Q: How does a binder grip a site that mixes a strand's backbone groups with greasy and charged side chains? The target is a Burkholderiales antibiotic biosynthesis monooxygenase.

Target: MSIKFIVAIISTSAQHAEDVERALERAVPEVRKESGCLQYDLHRDQTRPGRFVMIERWRDAEALKAHGEAAAFKALSEVLSTRATLDIADLAAVV

Starting minibinder, 85 residues: GRKLSLNADDNEKYSDEELEEIALIFARKFPELLPINPDGSFLAKSLRNGQKAFEKVTGQKINFFAFFRGAKRFLDELLAERLNQ

Computed backbone of the complex, before any changes:
């Protein structure tokens, strides 16, 4: 199985931005402990307030599946569910 | 591959790839459960509610990322249809 490259774009309103950023920040150390997590790095879009980007690499598709079922993701998902929109790119390297 | 439908039942084990295909079929049938923003994003609550509805309709558990990929492929179909108009 090949490495899974994920870019998750999380957009929220000014009202929710602090709570969403805190939830994303809290998730990072917990997700990085997951055995299949190779990269999980939170970024703020400097030109779009309330837009966050998670840059992710997972050992294989099974690792990504496990992440989607893990407690850290479920906790994050609860905060995001009333506060944010999601767009997720599931990427293959071209070069 | 076997023929896939929303009538996937109970004692069958489906691969994540197969569940993604069933999620695409689900999104085609119930597009009102997954409204898509103009920028191609989903409301997070719609993804969670759609995932739960998928599980209720099919009797199959699905991983969030497999569900999202199936739903996003439906968006790609809609965008392709729009470009061909």
């Amino acid at each position: 199985m090949s490495i899974k490259f994920i870019v998750a774009i999380i957009s929220t309103s000014a009202q929710h931005a602090e709570d969403v950023e805190r939830a994303l920040e809290r998730a990072v150390p917990e997700v990085r402990k997951e055995s299949g997590c190779l990269q999980y790095d939170l970024h703020r879009d400097q030109t779009r307030p309330g837009r966050f980007v998670m840059i992710e690499r997972w050992r294989d598709a099974e690792a990504l599946k496990a992440h989607g079922e893990a407690a850290a993701f479920k906790a994050l998902s609860e905060v995001l569910s009333t506060r944010a929109t999601l767009d997720i790119a599931d990427l293959a390297a071209v070069v | 591959g076997r023929k896939l439908s929303l009538n996937a039942d109970d004692n069958e084990k489906y691969s994540d790839e197969e569940l993604e295909e069933i999620a695409l079929i689900f999104a085609r049938k119930f597009p009102e459960l997954l409204p898509i923003n103009p920028d191609g994003s989903f409301l997070a609550k719609s993804l969670r509610n759609g995932q739960k509805a998928f599980e209720k309709v099919t009797g199959q558990k699905i991983n969030f990322f497999a569900f999202f990929r199936g739903a996003k492929r439906f968006l790609d179909e809609l965008l392709a249809e729009r470009l061909n108009q």

A: It has to repay the cost of stripping water from polar groups while burying nonpolar ones. All structures and outcomes here are computed, with nothing measured. Initially, binder F42, A44 and K45 make backbone hydrogen bonds to target L86, A84 and S81, while the binder's third helix lies against target F73 and I88.

Q: Does the binder change N63D hurt or help binding?

A: It hurts badly, by prediction. Loop residue N63 hydrogen-bonds to the backbone of target K65, and the variant has no reliable pose. Aspartate's side chain cannot donate a hydrogen bond, which may be why.

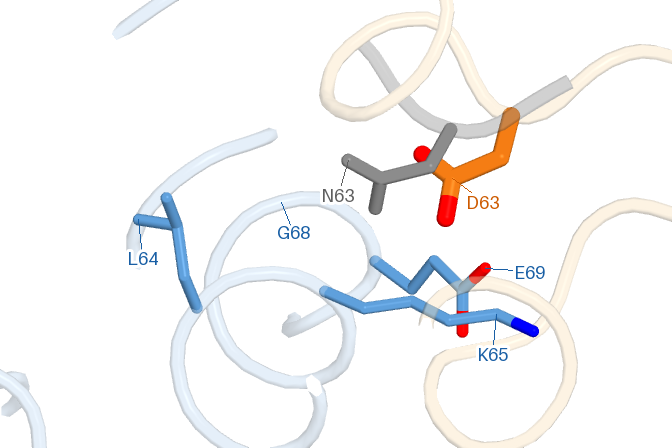
N63D overlaid on the earlier pose near target L64, K65, G68 and E69, with the old side chain gray, the new orange and target residues blue. Dashes in these pictures mark polar contacts in a single prediction; the text follows the consensus of the predictions, so the two can differ.

Q: If F42K+L43Q were made, would binding suffer?

A: Yes, predicted binding suffers greatly. In the binder's loop, F42 pairs backbones with target L86, and L43 grazes target A84 and T85. The variant cannot be placed confidently. Losing two hydrophobic side chains might unsettle the loop.

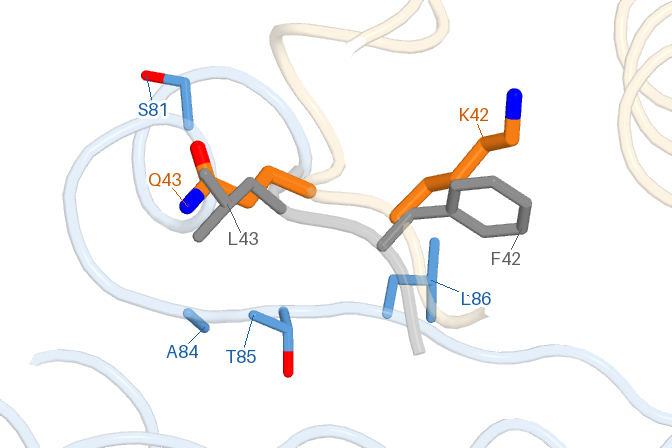
F42K+L43Q beside target S81, A84, T85 and L86.

Q: Does D16W+K45D leave the target bound more firmly than the running best does?

A: No, less firmly in the model. In the first helix, W16 packs against target L64 and K65 but forfeits the salt bridge to K65. In the second, D45 keeps its backbone bond and adds a hydrogen bond to target S81. The lost bridge may outweigh the gains, though neither change is isolated.

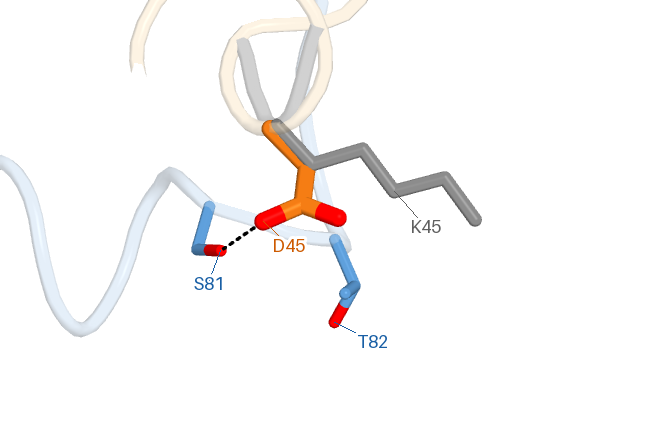
K45D beside target S81 and T82.

Q: Does D39N+F68L weaken the interaction?

A: Yes, the predicted interaction weakens sharply, leaving no dependable pose. Loop residue D39 has no lasting target contact, whereas F68, in the third helix, covers target D87 and I88. Losing that ring is a plausible but unproven cause.

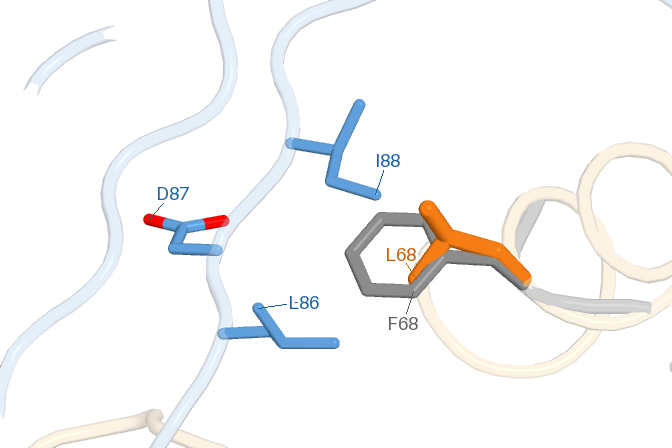
F68L overlaid on the earlier pose near target L86, D87 and I88.

Q: Does L75R hurt or help?

A: It helps predicted binding and becomes the running best. L75, in the third helix, makes no steady target contact, but the long, positive arginine forms a salt bridge with target D87, probably explaining the gain. Binder K72 also picks up a hydrogen bond to the backbone of target I88.

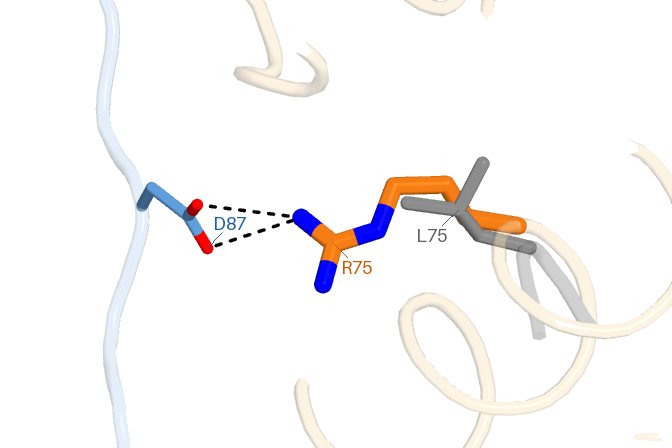
L75R beside target D87.

Q: If L47N+F68N were added, would binding suffer?

A: Yes, severely, the model says. In the second helix, L47 rests on target L86, which N47 hardly reaches. N68 keeps contact with target I88 but loses D87. Small polar amides seem poor replacements for these broad nonpolar surfaces.

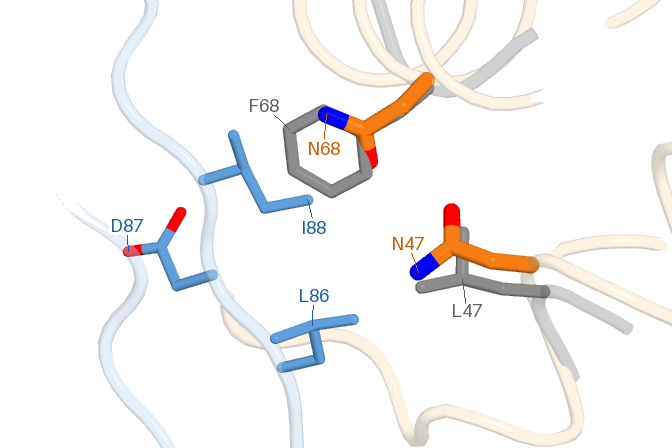
L47N+F68N beside target L86, D87 and I88.

Q: Does S41K+F65Y hold the target more firmly than the running best?

A: No, far less firmly by prediction, with no trustworthy pose. Loop residue S41 only brushes the target strand, while F65, in the third helix, nestles among target L64, H67, G68, F73 and I88. That pocket may not accept a hydroxyl, although the lysine could also be responsible.

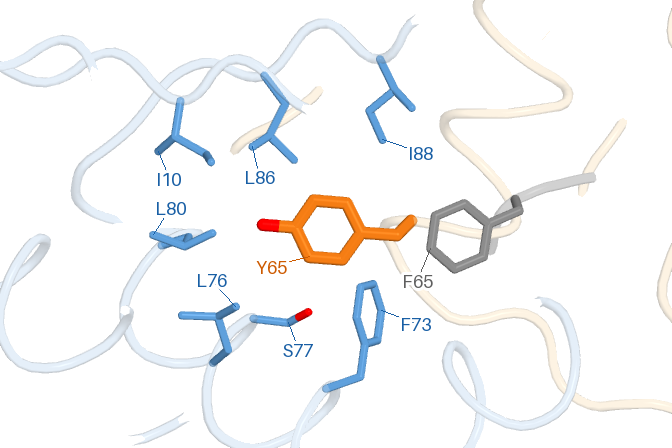
F65Y overlaid on the earlier pose, with target residues including F73, L80, L86 and I88.

Q: Does F68R weaken the interaction?

A: Yes, the computed interaction is much weaker, and its geometry becomes uncertain. This single change shows that position 68 matters. Arginine might seem suited to target D87, but the ring's packing across D87 and I88 is apparently worth more.

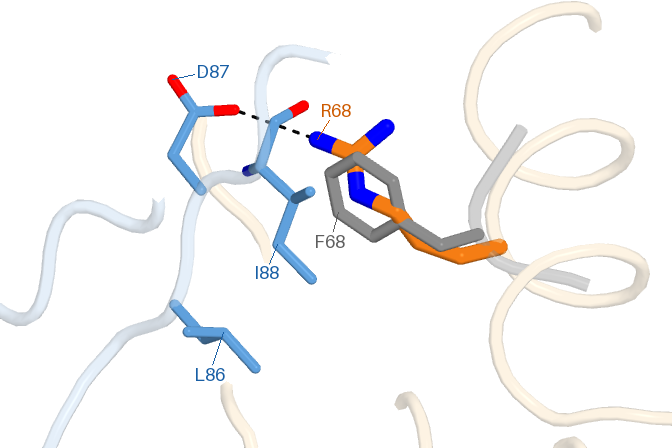
F68R beside target L86, D87 and I88.

Q: Does F65N+F68M hurt or help?

A: It hurts predicted binding heavily. Two rings that meet target I88 disappear, and no convincing pose remains. Presumably a short amide and a flexible methionine cannot cover the same surface.

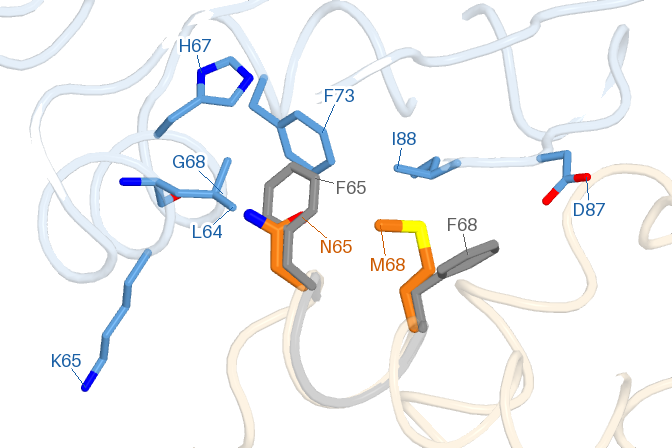
F65N+F68M overlaid on the earlier pose, with target residues including L64, F73, D87 and I88.

Q: If R48L were made, would binding suffer?

A: No, it is expected to hold about steady. In the second helix, R48 makes a salt bridge to target E78 and a hydrogen bond to S81. Leucine instead packs against target S77 and S81, apparently an even trade. The running best keeps R48.

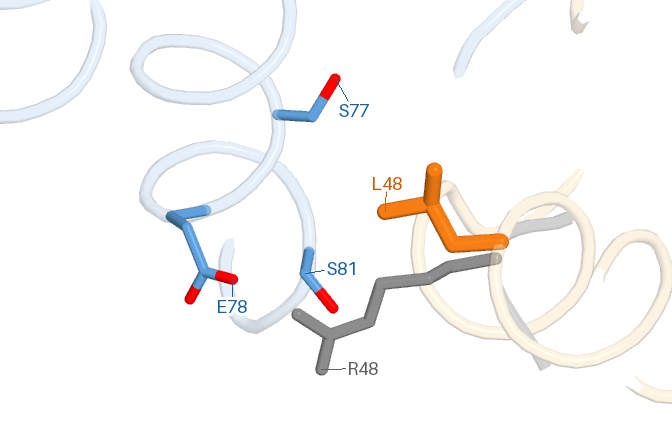
R48L beside target S77, E78 and S81.

Q: Does F65L leave the target more firmly bound?

A: No, much less firmly in the model. Leucine retains target L64 but loses H67, G68, F73 and I88. Hydrophobicity alone seems insufficient, and the pocket probably needs the ring's reach and flat shape.

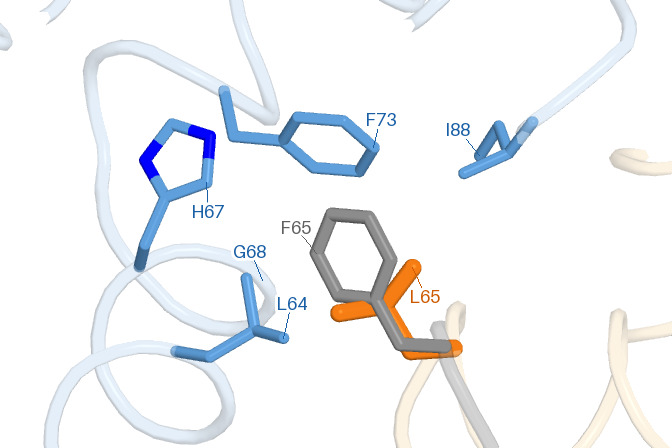
F65L beside target L64, H67, G68, F73 and I88.

Q: Does F42K+K45Q weaken the interaction?

A: Yes, the prediction is far weaker. Both positions keep their backbone bonds, so their own contacts do not explain it. However, binder A44 and L47 lose their packing against target L86, suggesting that F42 may support the binder's local shape.

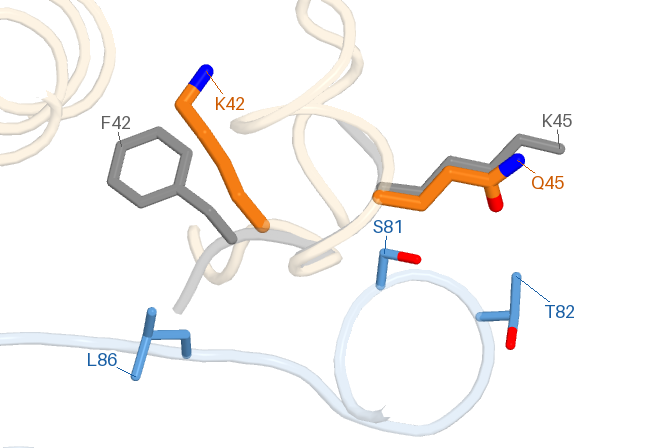
F42K+K45Q beside target S81, T82 and L86.

Q: Does A44V+A66T hurt or help?

A: It helps modelled binding, and both changes join the running best. In the second helix, V44 keeps the backbone bond to target A84 and packs against L80 and S81 instead of L80 and L86. Binder L43 and K45 gain contact with target T82, suggesting a snugger fit. Position 66, in the third helix, has no steady target contact either way, but could contribute indirectly.

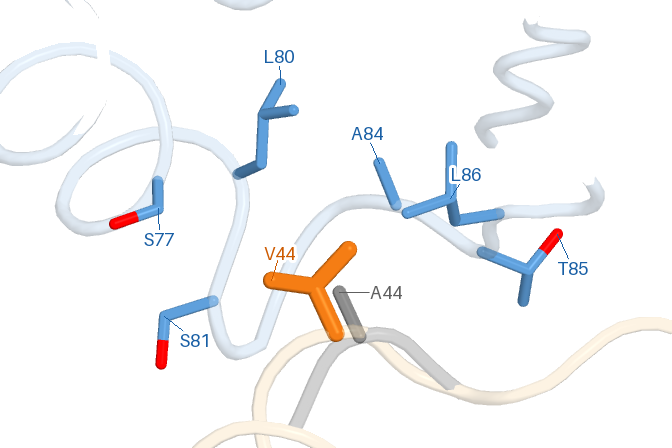
A44V beside target S77, L80, S81, A84, T85 and L86.

Q: If R48L+R69F were made, would binding suffer?

A: No, predicted binding actually improves, and the pair is carried forward. L48 gives up the salt bridge to target E78 but stays against S77. In the third helix, R69 by now only grazes target D90, whereas F69 packs against I88 and D90. Since R48L was roughly neutral earlier, the ring may drive the gain, but it is not tested alone.

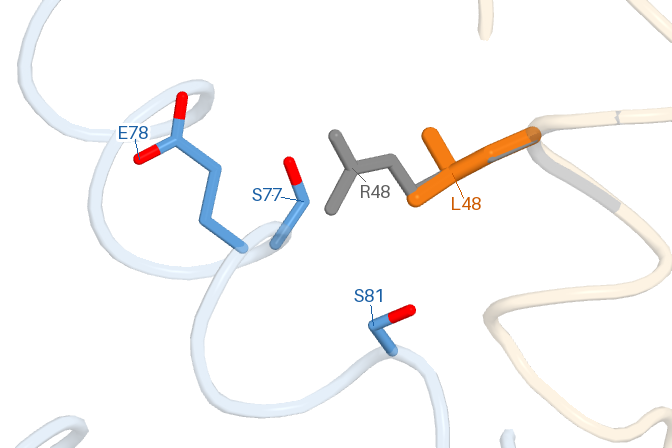
R48L beside target S77, E78 and S81.

Q: Does D16P+F42I grip more firmly than the running best?

A: No, about as firmly by prediction, so neither change is kept. P16 loses the salt bridge to target K65, which suggests that bridge is dispensable and leaves the D16W+K45D trial unexplained. I42 preserves the backbone bond to target L86, and may be tolerated because it stays hydrophobic.

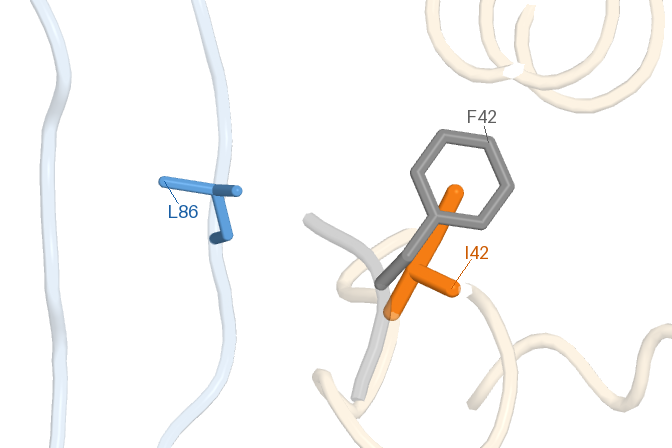
F42I beside target L86.

Q: Does V44H+F65Q weaken the interaction?

A: Yes, the modelled interaction weakens greatly. H44 keeps its backbone bond and touches target S77, L80, S81 and L86, but Q65 retains only target L64. The emptied pocket is the likelier cause, echoing F65L, though histidine may share the blame.

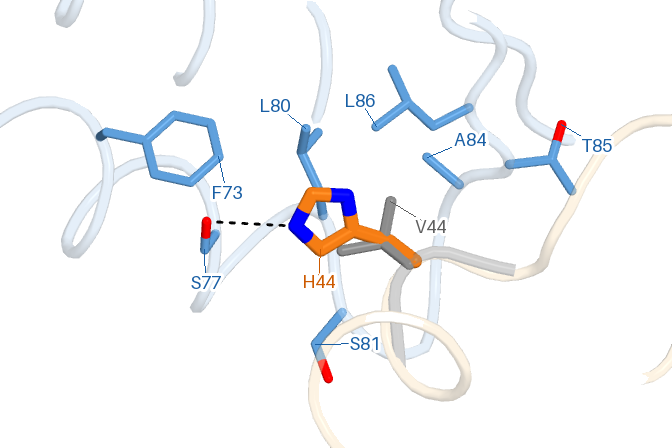
V44H with target residues including S77, L80, S81, A84 and L86.

Q: Which design ranks highest overall?

A: The one carrying A44V+R48L+A66T+R69F+L75R. It is predicted to bind far better than the start, with a confidently modelled interface.

Its sequence: GRKLSLNADDNEKYSDEELEEIALIFARKFPELLPINPDGSFLVKSLLNGQKAFEKVTGQKINFFTFFFGAKRFRDELLAERLNQ

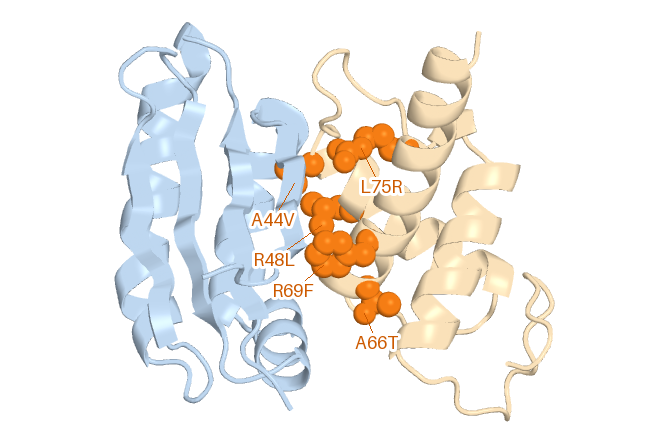
The whole final complex, with the target pale blue, the binder pale orange and side chains that differ from the start as orange spheres.

Q: What does this target want from a binder?

A: The predictions favor an aromatic face on the third helix: F65 in the pocket between target L64, F73 and I88, and F68 across target D87 and I88, flanked by binder F64 and F69. They also favor arginine at 75 opposite target D87, and a hydrogen-bond donor at 63. Binder positions 42, 44 and 45 supply backbone bonds, and the best-ranked designs have hydrophobic side chains at 42, 44 and 47. Position 48 accepts arginine or leucine.

The predictions argue against aspartate at 63, leucine at 65 and arginine at 68. Less certainly, because the evidence comes from paired changes, they disfavor lysine at 42 and the other replacements tried for F65 and F68.